Designing an antibody against a PDZ domain

The target is a PDZ domain-containing protein from the spider family Nephilidae, and the sequence used here may be just one domain of it.

Target sequence: MSAKCIWVQLNGPPWGFRMKEEIKGDGASLVVSRVNSKGREQGLKEGDRVLSVNGQPTAEMTHADAQRVIRESSSGIELQIERYSI

The binder is an antibody Fv, made of heavy and light variable domains.

Starting design: VH: QVQLVQSGAEVKETGESLNISCKVSGNSSTYYTVSWVRQMPGNGLEWMGRIFVADSDTNYRPSFQGHVTISADKSTSTAYLQWRSLKASDTAMYYCARPVVVRIPGTGSSHLTFIWGQGTMVTVSS VL: EIVMTQSPLTLPVTPGAPASISCRSSQSLLDDDGYNYLDWYLQKPGQSPQLLIYLVSNRASGVPDRFSGSGSGTDFTLKISRVEAEDVGVYYCMQSLFDYDFGQGTRLEIK

The two are predicted to dock like this:
């Protein structure tokens, strides 16, 4: 199993996904919890870990702030995500 | 403006391999998907799966998993639908389709809808 | 997978008459963003499918206003107020919430 980093470009609201904070052994992260077809077509999957929003690492922001930046955007956003593959 | 051009019609026998193509032009990036849709003779449309061109991540309708292979070459903006061994039941029209953004009138919101290639007729005789 | 059921499957219509096509889904297409993810496509004879209506009621560019869509949740309707000869073809509803599923298609014919 390997992890890979993927850039995802979302073209406008509705964004086609939800996030939740997920706590695993080493800490908390923002994880994509639900994706509809719009989100999937733009490259998101459930389980993706959100590493950055518009180039800003989520480690440098609160998870609430990261969610607010996405929710309040009226134009496209760029996400970097980490995904595990089988 | 985005356009999809598919390879030409194919007449094959059972057990032969086949690779049909879908060239996508007018894209500004590799951040898009290509879906394949089957239309069996006299029947409706059936989504088979898609590939995200930038990283070749594929998703199949479960009934097609393992029966066809979807691939892409991002350097040529071309997606492929491949069979290792054709069956007579593979006789159908095959469309590629690619989401494009449409605006929702009176809002700042958008939706993704398909634009379609011209279709590739595949005929498999037994 | 969401089962999409259209009726009727064949619809013969006199030119100038209204037409109505029903589409029902096995699950609600209403997402928590407030949109119903139901689109309509038209496949004219010998052609690829083309977008007709998206998100229930929005007409695609170039689609005449005699076409209208309505519905929510699991029940949707496409209406043509006055059928013209150029409207002949097969009409498909498609859910676009959980990947894609099409209805069986409704063949509109001039009688």

The site includes helical residues (Ser37, Lys38, Arg40, Glu41, Gln42), strand residues (Arg18, Arg34) and loop residues (Asn11 through Pro14, Asn36, Gly43, Lys45, Ser74). Binder residues carry the prefix H: or L: for the heavy or light chain, and target residues have none. Numbering runs sequentially along each chain, not by an antibody scheme.

Nothing here is measured: all structures and effects on binding are a model's predictions. Each variant is made from the running best and compared with it, and its substitutions are carried forward only if predicted binding improves.

Introducing H:S110L into CDR-H3 keeps the predicted affinity about where it is. The serine hydrogen-bonds to Lys38 through its side chain, and to Pro13 and Lys38 through its backbone. Leucine gives up the hydroxyl bond, keeps the backbone bonds and settles against Asn11. The main chain, which both residues share, seems to do the important work.

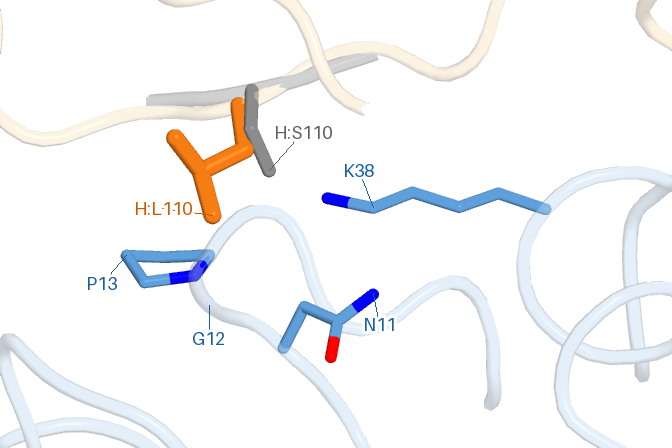
H:S110L near Asn11, Gly12, Pro13 and Lys38, with the old side chain gray, the new one orange and the target's residues blue. The close-ups each come from a single predicted structure, whose polar contacts are dashed; the description keeps to bonds found in a majority of the models.

The H:P99K/L:D99Y variant should bind about as well as the running best. In CDR-H3, lysine lies against Glu41 as proline does. In CDR-L3, tyrosine preserves a backbone hydrogen bond to Ser37 and adds contact with Arg40. Elsewhere, H:Asp55 gains a salt bridge to Arg83, while H:Arg50 loses both its salt bridge to Glu41 and its unfavorable closeness to Arg40. Gains and losses may simply cancel.

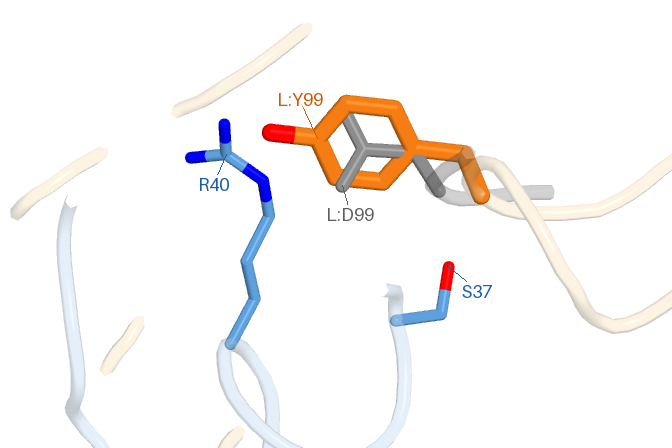
L:D99Y shown with Ser37 and Arg40.

When L:L55N/L:S96D is introduced, predicted binding improves, and this variant becomes the running best. Position 55, in CDR-L2, has no lasting contact with the target as either residue, and position 96, in CDR-L3, only grazes Ser37 before and after. The visible changes lie elsewhere: H:Val101 gains a backbone hydrogen bond to Asn11 and contact with Lys38 and Gln42, while H:Tyr31 leaves Gln9 and H:Phe52 leaves Gln42 and Gly43. An added negative charge might suit this basic site, but neither substitution can be credited alone.

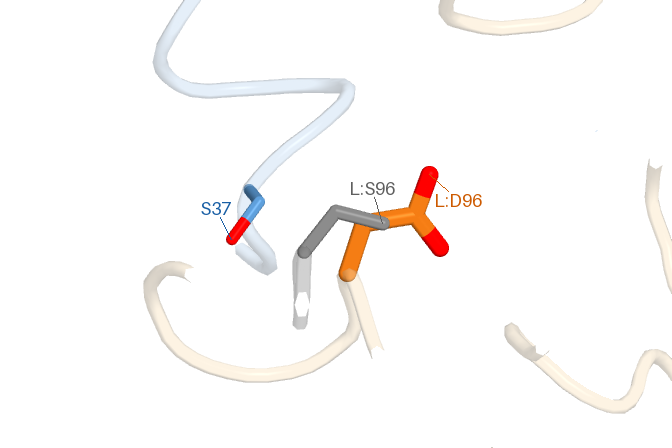
L:S96D shown with Ser37.

What H:R50K does to binding, in the prediction, is leave it as is. This CDR-H2 arginine sits close to Arg40, where like charges repel, and lysine only brushes that residue. The positive charge is conserved, which may be why little changes.

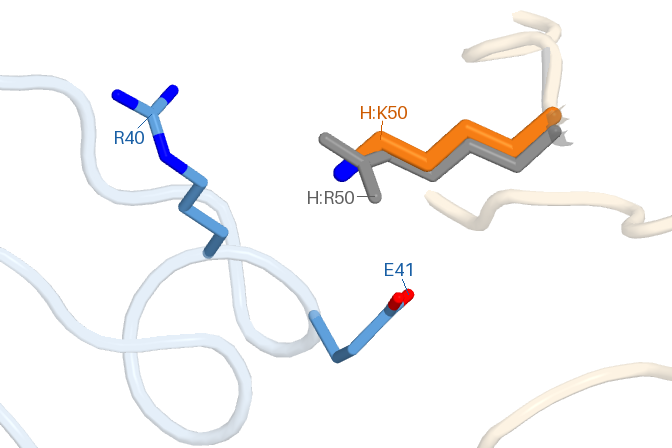
H:R50K shown with Arg40 and Glu41.

Introducing H:H111W raises the predicted affinity, and the substitution is carried forward. Histidine at this CDR-H3 position hardly reaches Lys38, whereas tryptophan rests against Pro14. Aromatic faces pair well with proline rings, a plausible source of the gain. The neighbors adjust too: H:Ser109 and H:Ser110 form hydrogen bonds to the backbone of Pro13 and Asn11, respectively, and H:Val101 trades its recently gained contacts for packing against Asn11.

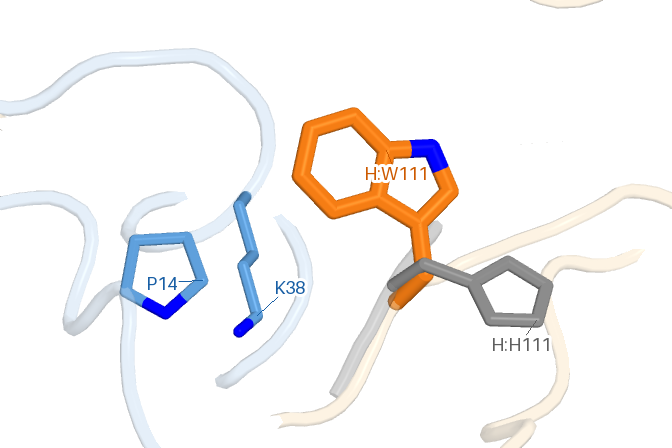
H:H111W shown with Pro14 and Lys38.

The H:R103N variant is expected to bind as tightly as the running best. The long CDR-H3 arginine donates a hydrogen bond to the backbone of Asn11, and the shorter asparagine makes no lasting contact. That bond appears to be worth little, perhaps because water can replace it.

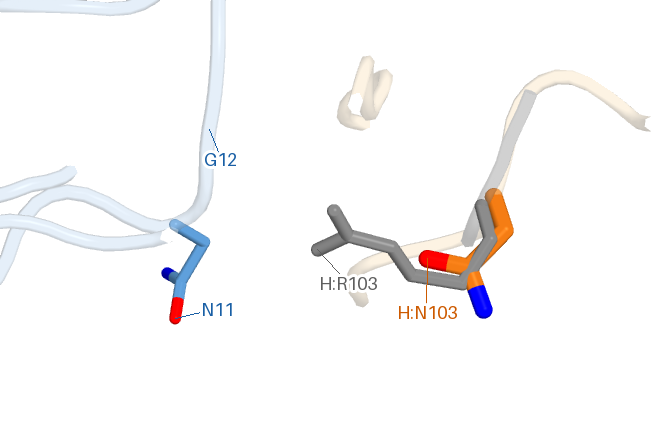
H:R103N shown with Asn11 and Gly12.

When L:Y35R is introduced into CDR-L1, predicted binding is weakened. Tyrosine and arginine both lie against Pro14, so the contact survives but its chemistry changes. A flexible, charged side chain probably covers proline less well than an aromatic ring, and it adds positive charge to an already basic site. L:Asp32 also loses a backbone hydrogen bond to Arg18.

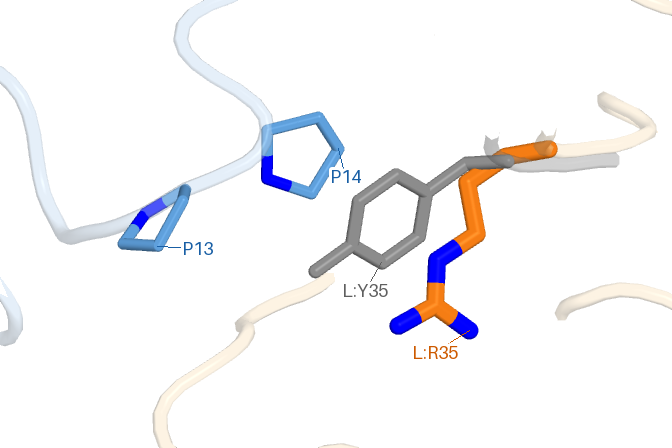
L:Y35R shown with Pro13 and Pro14.

The modelled effect of H:G108Q is to leave binding unchanged. This CDR-H3 glycine skims Asn11 through Pro13, Ser74 and Ser75, and glutamine makes firmer contact with Ser74. There is room for a side chain, but filling it brings no evident benefit. The bond from L:Asp32 to Arg18 disappears here too, so its loss is unlikely to explain the result for L:Y35R.

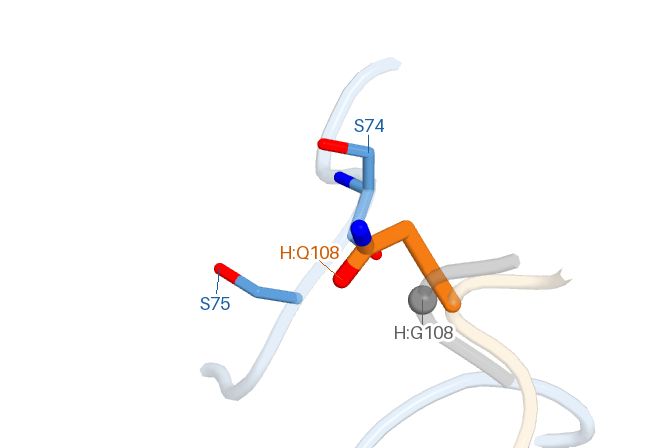
H:G108Q shown with Ser74 and Ser75.

Introducing H:Y31S/L:L97M maintains the predicted affinity. Position 31, in CDR-H1, is clear of the target as either tyrosine or serine. In CDR-L3, methionine loses leucine's contact with Asn36 but retains the backbone hydrogen bonds to Ser37. As at H:Ser110, a position that binds through its main chain seems tolerant of a new side chain.

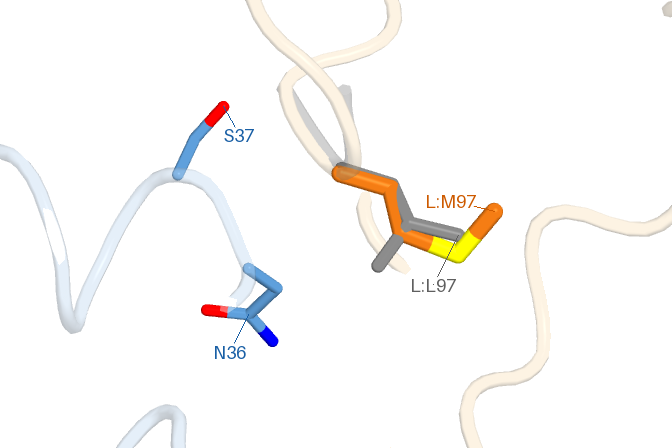
L:L97M shown with Asn36 and Ser37.

The H:S110V variant should match the running best in binding. Valine cannot make serine's side-chain hydrogen bonds to Lys38 and the Asn11 backbone, and H:Arg103 also lets go of Asn11. In exchange, valine nestles against Asn11 and Gly12, and the backbone bonds to Pro13 and Lys38 persist. As with leucine, nonpolar contact appears able to stand in for the hydroxyl.

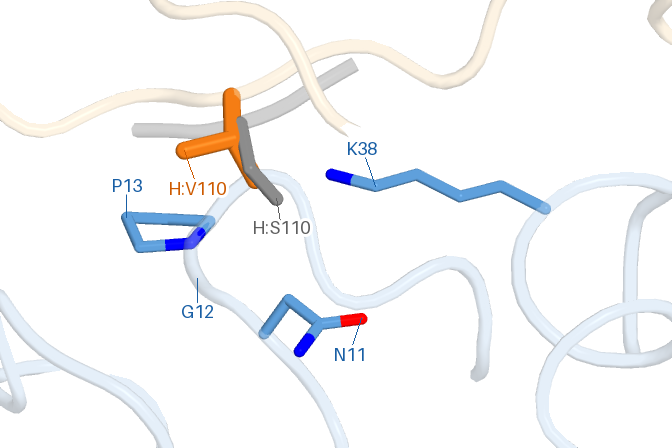
H:S110V shown with Asn11, Gly12, Pro13 and Lys38.

With L:Y100F in the running best, binding is predicted to weaken. This CDR-L3 tyrosine lies against Glu41 and hydrogen-bonds to it. Phenylalanine, which lacks only the hydroxyl, loses both interactions and contacts Ser37 instead. The salt bridge from H:Arg50 to Glu41 and the bond from H:Ser109 to Pro13 also go, while H:Phe52 and H:Asp55 gain contacts with Lys45. A carboxylate covered by a binder needs polar partners to replace water, and this hydroxyl is probably an important one.

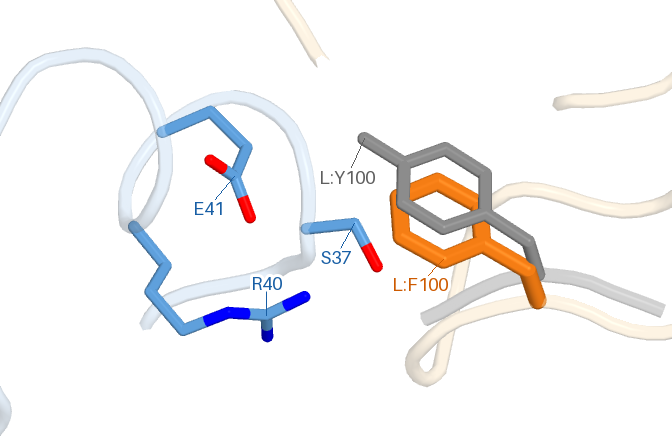
L:Y100F shown with Ser37, Arg40 and Glu41.

What H:R50S/H:D57Y does to predicted binding is weaken it severely. In CDR-H2, H:Arg50 forms a salt bridge with Glu41 and H:Asp57 forms one with Lys45, and neither replacement keeps a stable hold on the target. The CDR-H3 contacts shift as well, and L:Asp33 leaves Pro14. Losing both charge pairs likely outweighs any relief of the repulsion with Arg40, though we cannot say which substitution costs more.

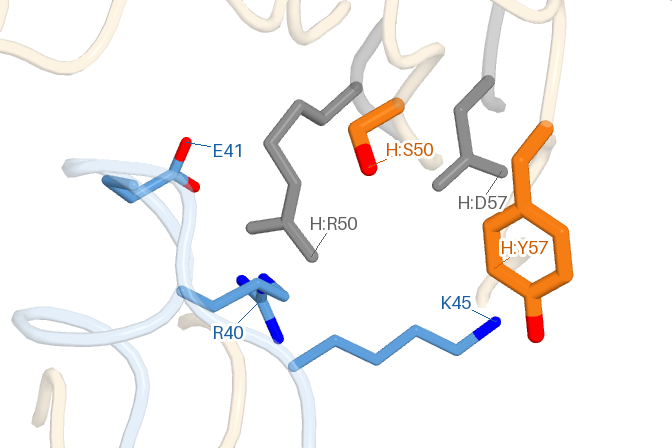
H:R50S/H:D57Y shown with Arg40, Glu41 and Lys45.

Introducing H:Y31F has essentially no effect on predicted affinity. The tyrosine has no persistent target contact in the running best, and phenylalanine merely brushes Trp7. H:Arg103 and L:Asp32 lose their bonds to Asn11 and Arg18, again without apparent cost. Together with the earlier serine, this suggests that position 31 contributes little.

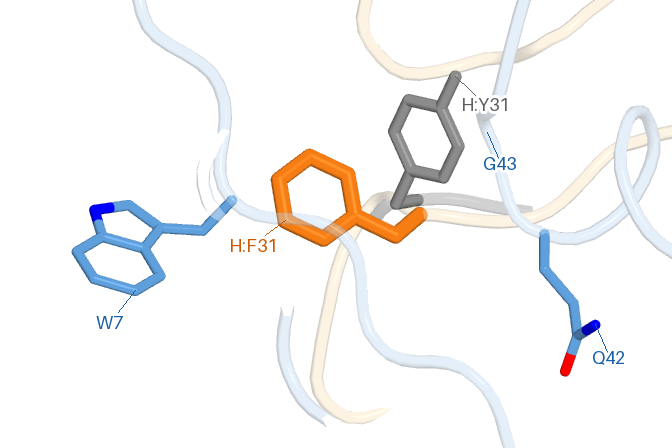
H:Y31F shown with Trp7, Gln42 and Gly43.

The H:W111R variant should bind less tightly than the running best. Arginine still lies against Pro14, so the pattern of contacts does not explain the drop. The result echoes L:Y35R: touching this proline seems not to be enough, and a broad aromatic face appears to serve better than a positively charged chain.

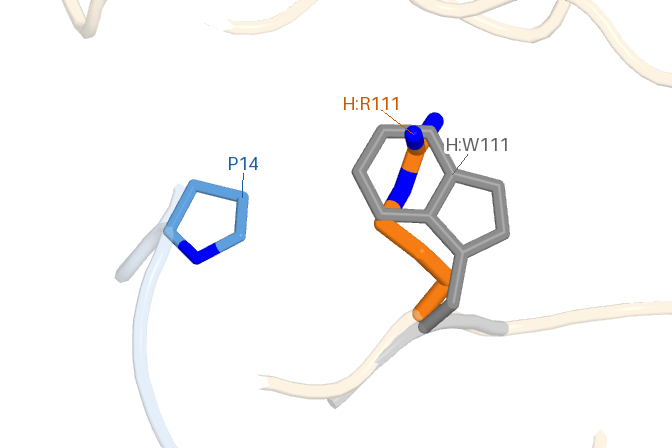
H:W111R shown with Pro14.

When H:T33S is introduced into CDR-H1, predicted binding is improved, and the variant becomes the running best. Threonine hydrogen-bonds to Glu41 and also presses against it. Serine, smaller by a methyl group, keeps just the hydrogen bond. Elsewhere, H:Asp57 gains a salt bridge to Arg40, and L:Asp32 loses one to Arg34. The methyl group may crowd Glu41, so that removing it lets the heavy chain sit more comfortably.

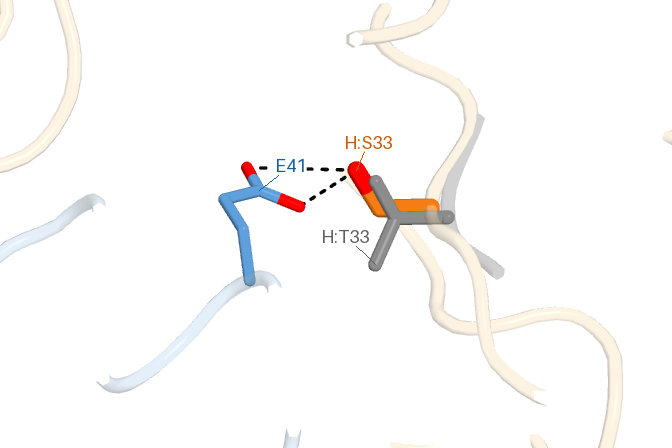
H:T33S shown with Glu41.

The computed effect of H:S33G is to leave binding as it is. Glycine loses the hydrogen bond and scarcely contacts Glu41, while L:Asp32 regains its salt bridge to Arg34. Since glycine does as well as serine, and serine better than threonine, small size probably matters more here than the hydroxyl.

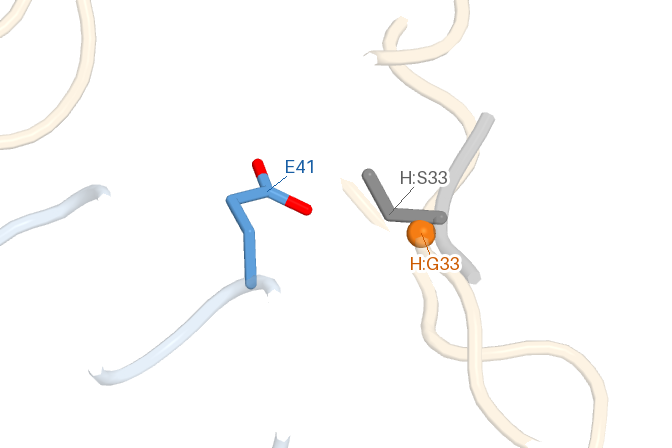
H:S33G shown with Glu41.

Introducing H:S109T leaves the predicted affinity about level. This CDR-H3 serine hydrogen-bonds to the Pro13 backbone, whereas threonine only skirts Pro13 and Pro14. Next door, H:Ser110 picks up a bond to the Gly12 backbone, which may compensate.

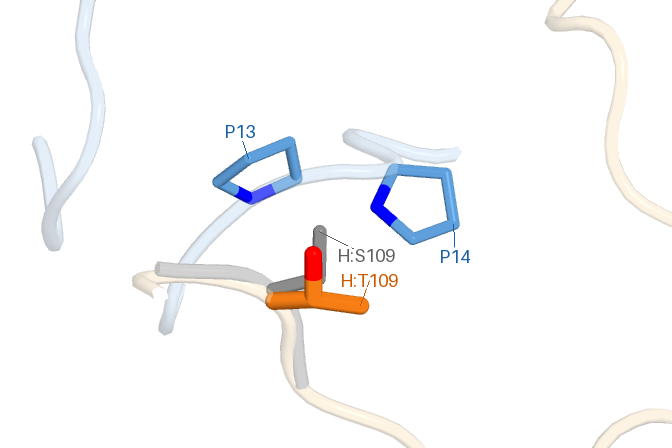
H:S109T shown with Pro13 and Pro14.

The H:W111E/L:D96Q variant is expected to bind more weakly than the running best. Glutamate abandons tryptophan's contact with Pro14 and only grazes Lys38, without forming a salt bridge. Glutamine gains a backbone hydrogen bond to Ser37 but removes the aspartate's charge. The links from H:Arg50 to Glu41 and from H:Ser109 to Pro13 are lost too. Losing the tryptophan would fit the other results at position 111, but this variant cannot separate the two substitutions.

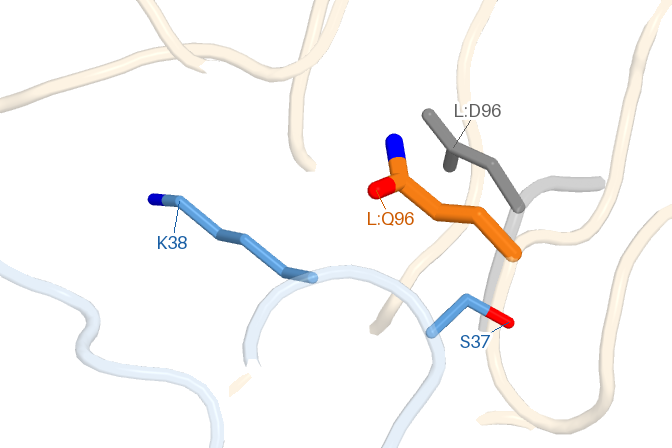
L:D96Q shown with Ser37 and Lys38.

The overall best design carries H:T33S/H:H111W/L:L55N/L:S96D. It is predicted to bind far better than the starting design, and its interface is modelled with confidence.

Final design: VH: QVQLVQSGAEVKETGESLNISCKVSGNSSTYYSVSWVRQMPGNGLEWMGRIFVADSDTNYRPSFQGHVTISADKSTSTAYLQWRSLKASDTAMYYCARPVVVRIPGTGSSWLTFIWGQGTMVTVSS VL: EIVMTQSPLTLPVTPGAPASISCRSSQSLLDDDGYNYLDWYLQKPGQSPQLLIYNVSNRASGVPDRFSGSGSGTDFTLKISRVEAEDVGVYYCMQDLFDYDFGQGTRLEIK

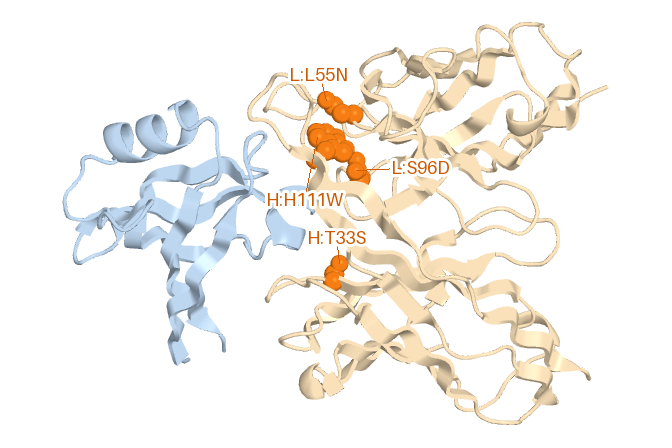
The whole final complex, with the target pale blue, the binder pale orange and the side chains that differ from the start as orange spheres.

What does this target want from a binder? Over Pro14, the predictions favor aromatic side chains, namely H:Trp111 and L:Tyr35. Around Glu41, they favor the hydroxyl of L:Tyr100 and a very small residue, serine or glycine, at heavy position 33. They also favor keeping complementary charges in CDR-H2: arginine or lysine at position 50, near Glu41, and H:Asp57, which pairs with Arg40 and Lys45 in the final model. L:Asn55 and L:Asp96 are favored as a pair, for reasons their contacts leave unclear.

Backbone hydrogen bonds from H:Ser110 to Pro13 and Lys38, and from L:Leu97 and L:Asp99 to Ser37, hold across the side chains tried, so loop shape probably matters most there. L:Asp31 and L:Tyr37 engage Asn36, and the aspartate also pairs with Arg34, but neither is varied here. The substitutions tried at heavy positions 31, 103, 108 and 109 make little difference. The predictions argue against replacing the aromatic rings at Pro14 with arginine, removing the hydroxyl of L:Tyr100, and stripping both H:Arg50 and H:Asp57 of their charges.